The target is RelE, an addiction module toxin from an unclassified Sphingomonas. Its binding site combines an exposed strand with the faces of neighboring helices.

Target sequence: MPGLIWTASALRDLADLDTYLIEQDAGSSAVRILDSVSAAAGRLCEYPGIGRSLGENVRVWRVFGTPYVLLYTIEQEEVAIVRVLHERRNWRDDGFSRA

Starting minibinder, 90 residues: MKKILEISKMSEENVRKLEEELEELAKDKSKSKEELIEELIKIVKKYASDGSDKIIFSLNDDGEIVARSGFFEGKIILYLFRFLKSLEKQ

All structures here are computed, and every verdict on binding is a prediction from a modeled interface, not a measurement.

At the start, the binder's third strand pairs with the target's strand through backbone hydrogen bonds, from binder A67 to target W6 and binder S69 to target L4. The following loop and third helix lie against the target's helices. Each candidate is built on, and compared with, the best design so far, called the reference.

What does G74V do? Binder G74, in the third helix, has no side chain and makes a backbone hydrogen bond to target S38.

Prediction: The candidate ranks higher and becomes the reference. Valine keeps the hydrogen bond and nestles against target W6, L14, V37 and S38, probably filling a largely nonpolar hollow that glycine leaves empty.

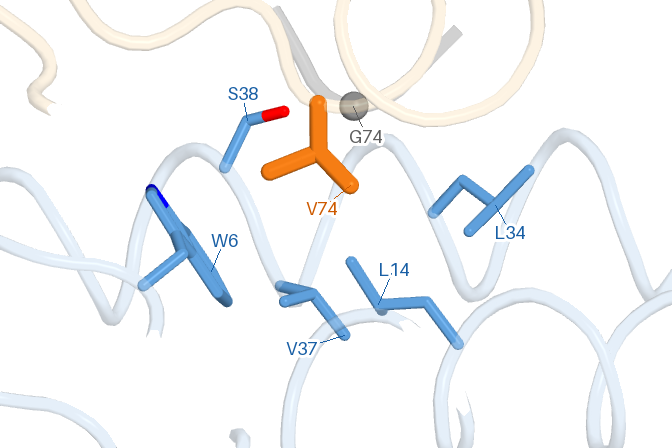
G74V with target W6, L14, L34, V37 and S38, showing the old residue in gray, the new in orange and the target's in blue. In every panel, a dashed line is a polar contact in that particular model; a bond that most other predictions lack is treated as absent in the text.

How does F71Y fare, at a binder loop position with no steady target contact?

Prediction: It comes out behind and is dropped. Tyrosine finds no lasting partner either, while binder S69 loses its hydrogen bond to target W6 and binder F72 leaves target A41. The cost may be indirect, through a shift in the loop.

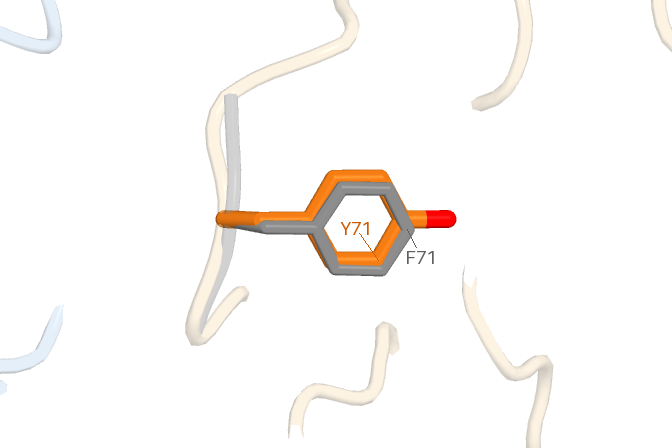
F71Y, with no target residue near enough to draw.

What about A67I, F72L and R82K together? Binder A67 rests on target W6, loop residue F72 covers target L4, A41, G42 and C45, and helix residue R82 forms a salt bridge with target D18.

Prediction: A large predicted loss leaves the reference unchanged. K82 keeps the salt bridge, but I67 shifts its packing to target L11, and L72 packs only against target G42, with a backbone hydrogen bond to S38. Binder V66 loses its target contacts, and S69 its bond to target W6. Disturbed strand packing is plausible, though no single replacement can be blamed.

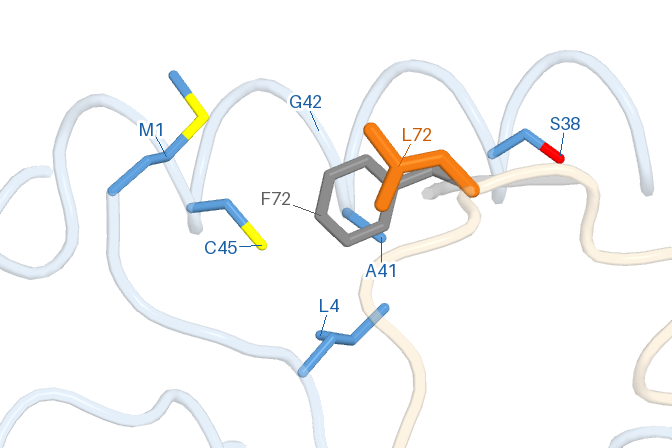
F72L with target M1, L4, S38, A41, G42 and C45.

How does the binder respond to E73T, I77F and R82W? Its loop residue E73 sits near the like-charged target D35, while in its helix I77 touches target W6 and R82 pairs with target D18.

Prediction: The candidate ranks far lower and is set aside. It has no reliable modeled placement, so contacts cannot explain the result, although the added aromatic bulk may crowd the interface.

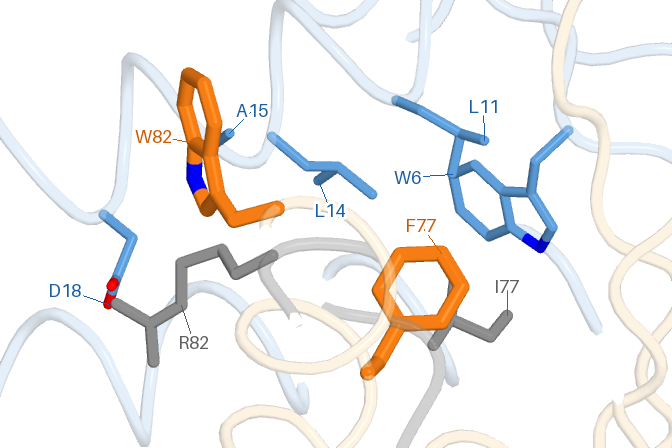
I77F and R82W with target W6, L11, L14, A15 and D18.

What follows from E64Q, K75R and I77P? Binder E64, on the strand, touches target A8 and forms a salt bridge with R12. Binder K75 meets target L34 and pairs with D35, and binder I77 leans on target W6.

Prediction: The set is predicted to impair binding severely and is not kept. How it would dock is uncertain. Proline tends to break helices and glutamine lacks the charge for a salt bridge, but their effects cannot be separated here.

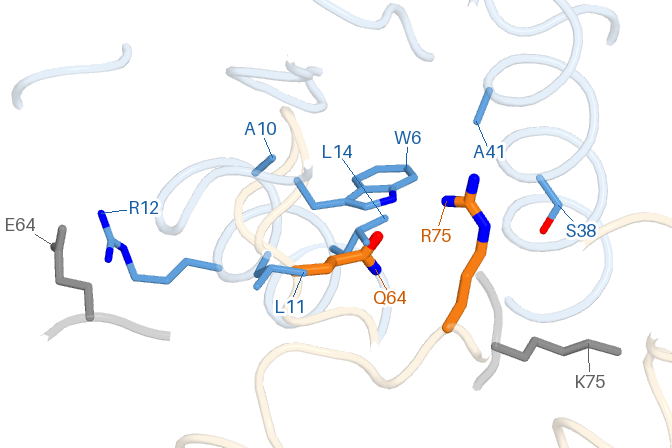
K75R and E64Q, laid onto the reference's pose, with target residues including W6, R12 and S38.

What does F81K alone do? Binder F81 lays its ring from the third helix across target L11, R12 and A15.

Prediction: The candidate falls far behind, with no dependable bound arrangement, so F81 stays. Lysine probably sacrifices nonpolar packing while bringing a positive charge close to target R12.

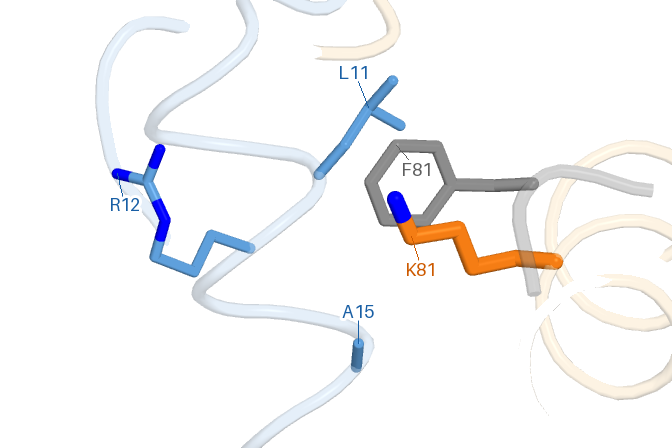
F81K with target L11, R12 and A15.

And I77F by itself, where the binder's isoleucine contacts target W6?

Prediction: It is predicted to bind far more weakly, and I77 stays. No trustworthy complex emerges, perhaps because the ring is too large for the space beside the tryptophan. This replacement could be enough to explain the earlier loss with E73T and R82W.

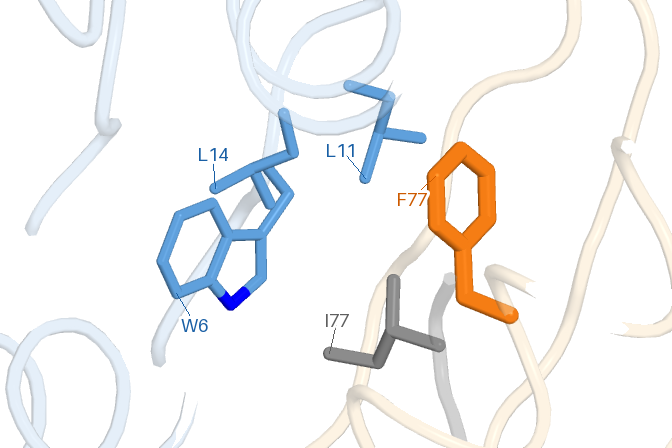
I77F with target W6, L11 and L14.

Where do S69R, F72N and F81I lead? Binder S69 hydrogen-bonds to target L4 and W6. Binder F72 covers the patch around target C45, and binder F81 the one around target L11.

Prediction: This is a large predicted loss, and the reference holds. The binder's placement is unresolved. Removing both rings while enlarging the serine may disrupt several anchors at once.

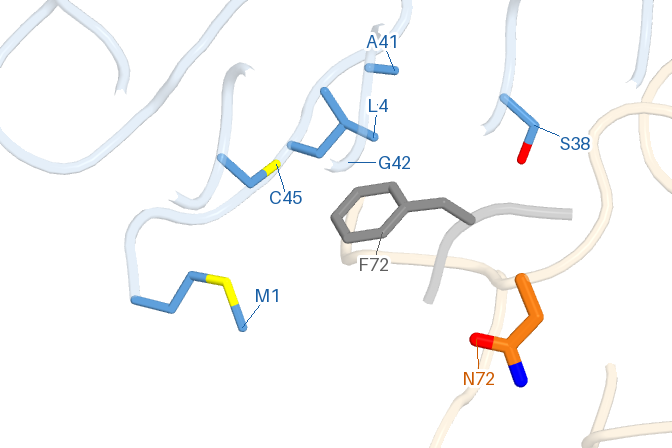
F72N with target M1, L4, S38, A41, G42 and C45.

What is the effect of A67L? The binder's alanine meets target W6 through both backbone pairing and its small side chain.

Prediction: It ranks far lower, so alanine remains. Leucine keeps those interactions and reaches target L11, but binder V66 loses target A8, binder F72 loses target A41, and binder S69 loses its bond to target W6. As may happen with A67I, extra bulk seems to unseat the neighbors.

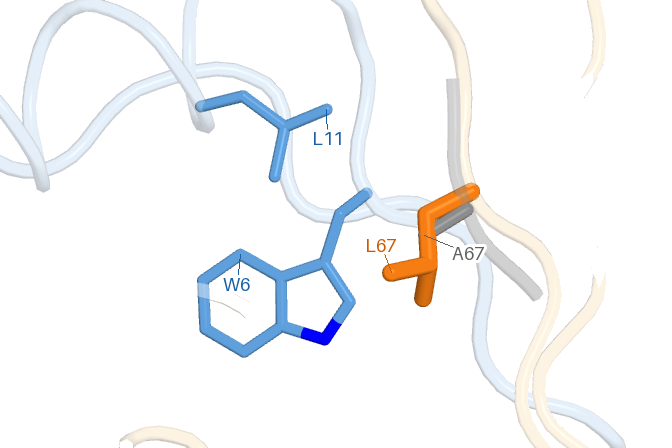
A67L with target W6 and L11.

How does F72I compare? The binder's phenylalanine spans target L4, A41, G42 and C45.

Prediction: It is predicted to improve binding and joins G74V in the reference. Isoleucine retains target L4 and C45 and trades A41 and G42 for S38. Its compact, branched shape may suit this patch better. Binder L78 also gains target L14, but that happens in losing candidates too.

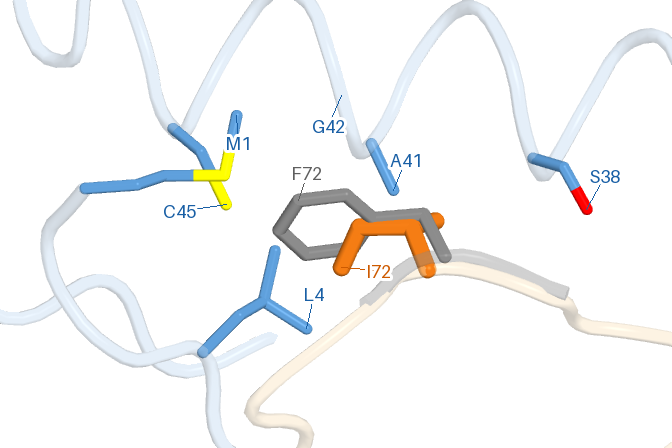
F72I with target M1, L4, S38, A41, G42 and C45.

What happens with R82Y, at the binder's salt bridge to target D18?

Prediction: The candidate comes out behind and is discarded. Tyrosine touches target A15 and hydrogen-bonds to D18, but a neutral hydroxyl probably cannot make up for the lost charge pairing.

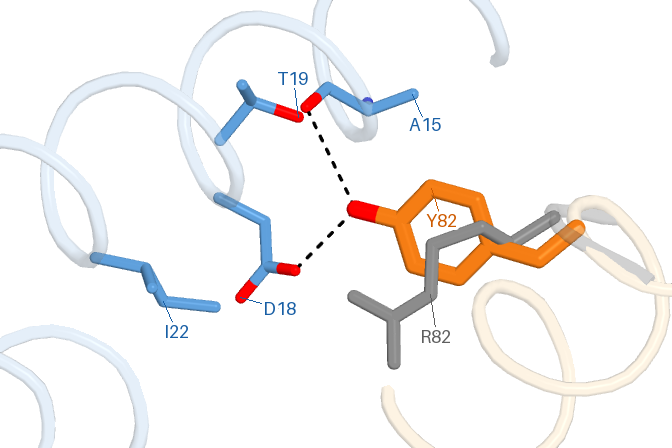
R82Y with target A15, D18, T19 and I22.

What about I65F, S69W and V74Q? On the binder's strand, I65 only grazes target A8 and L11, and S69 bonds to target L4 and W6. Binder V74 occupies the hollow lined by target W6, L14, L34, V37 and S38.

Prediction: The combination ranks far lower and is left behind, without a credible docked structure. Burying polar glutamine could be costly, as could adding large rings to the strand.

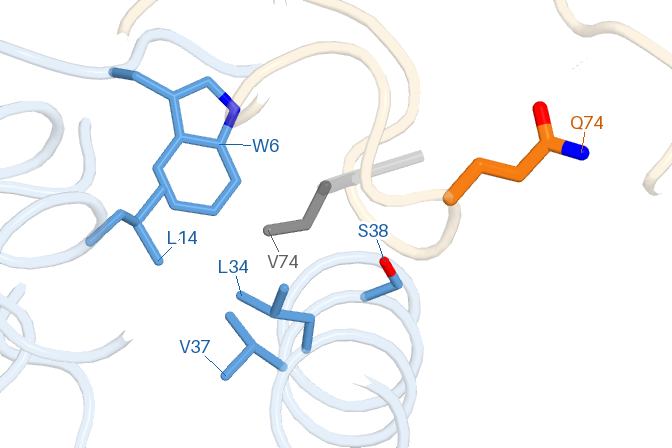
V74Q, laid onto the reference's pose, with target W6, L14, L34, V37 and S38.

How do K75R, L78V and R82K play out along the binder's helix? K75 touches target L34 and pairs with D35. Binder L78 contacts target L14, A15, D18 and L34, and binder R82 pairs with target D18.

Prediction: A predicted gain carries all three into the reference. R75 lies against target V31 and L34 without the salt bridge, and V78 keeps leucine's partners except target A15. K82 picks up A15, holds the bridge to target D18 and hydrogen-bonds to target T19. The smaller valine may let lysine settle closer, but the credit belongs to the set.

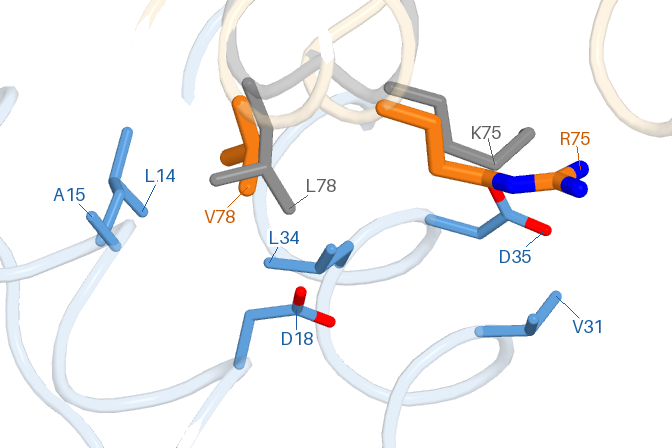
L78V and K75R with target L14, A15, D18, V31, L34 and D35.

What does I65L do, where the binder's strand brushes target A8 and L11?

Prediction: Predicted binding is about the same, and I65 stays. Leucine makes equally glancing contact, which likely explains why the change in branching matters little.

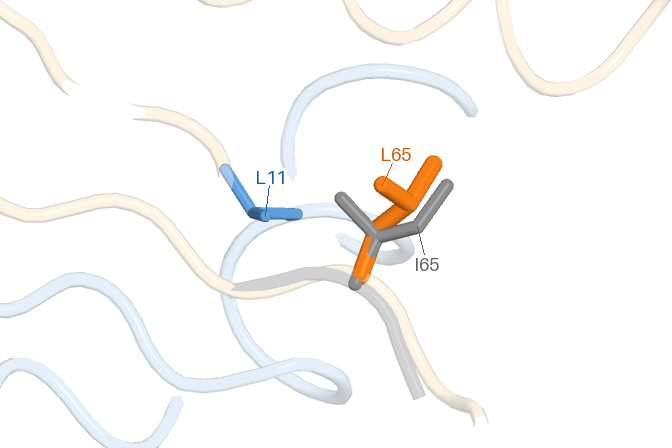
I65L with target L11.

How does F81Y fare, given that the binder's phenylalanine lies over target L11, R12 and A15?

Prediction: The two rank roughly level, so the reference keeps F81. Tyrosine covers the same residues, suggesting that the ring does the work and the hydroxyl adds little.

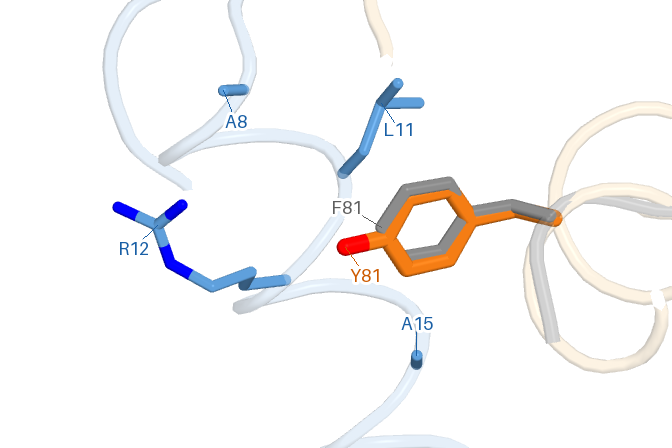
F81Y with target A8, L11, R12 and A15.

What comes of I77Y, replacing the binder's isoleucine beside target W6?

Prediction: It is predicted to bind far more weakly and is rejected. Tyrosine hydrogen-bonds to target W6 and presses against W6, L11 and L14. However, binder E64 loses its salt bridge to target R12, binder K85 approaches that same positive residue, and binder V66 and A67 lose packing. As suspected for phenylalanine, the ring probably fits only by displacing its surroundings.

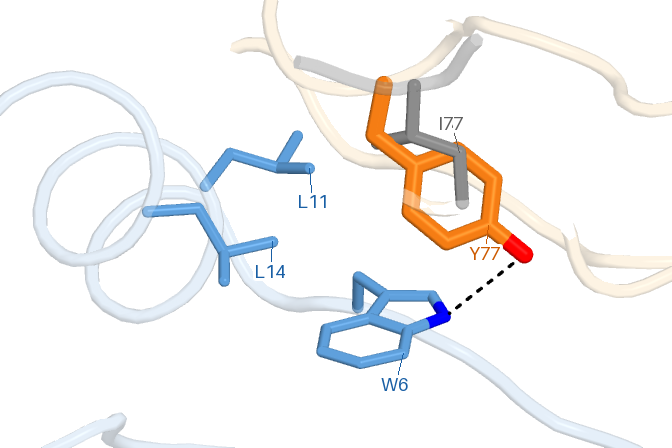
I77Y with target W6, L11 and L14.

The best design carries G74V, F72I, K75R, L78V and R82K. It ranks far above the start, with a confidently predicted interface.

Final sequence: MKKILEISKMSEENVRKLEEELEELAKDKSKSKEELIEELIKIVKKYASDGSDKIIFSLNDDGEIVARSGFIEVRIIVYLFKFLKSLEKQ

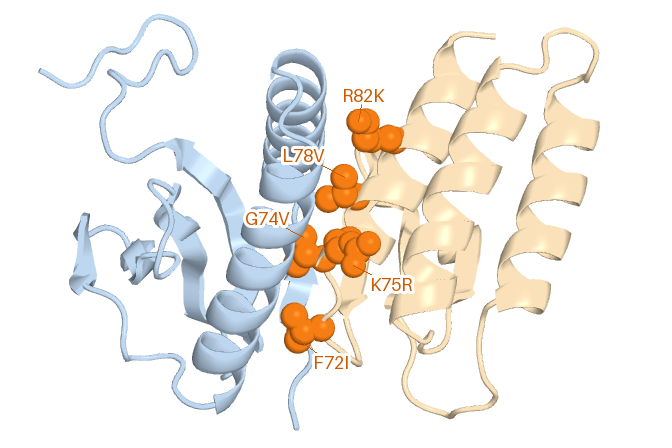
The final complex, with the target pale blue, the binder pale orange and side chains that differ from the start as orange spheres.

The predictions favor a binder strand paired with target L4 and W6, with small A67 and hydrogen-bonding S69, flanked by salt bridges from binder E64 to target R12 and binder R68 to target E78. In the binder's loop and helix, they favor compact nonpolar side chains: isoleucine at 72 and 77, and valine at 74. Binder position 81 suits an aromatic ring, and 82 a positive charge facing target D18. Binder R75, V78 and K82 are supported only as a group.

On the binder, the predictions argue against extra bulk at 67, rings at 77, lysine at 81 and tyrosine at 71 or 82. Around target W6 especially, the favored side chains fill the available space while leaving the neighboring strand contacts in place.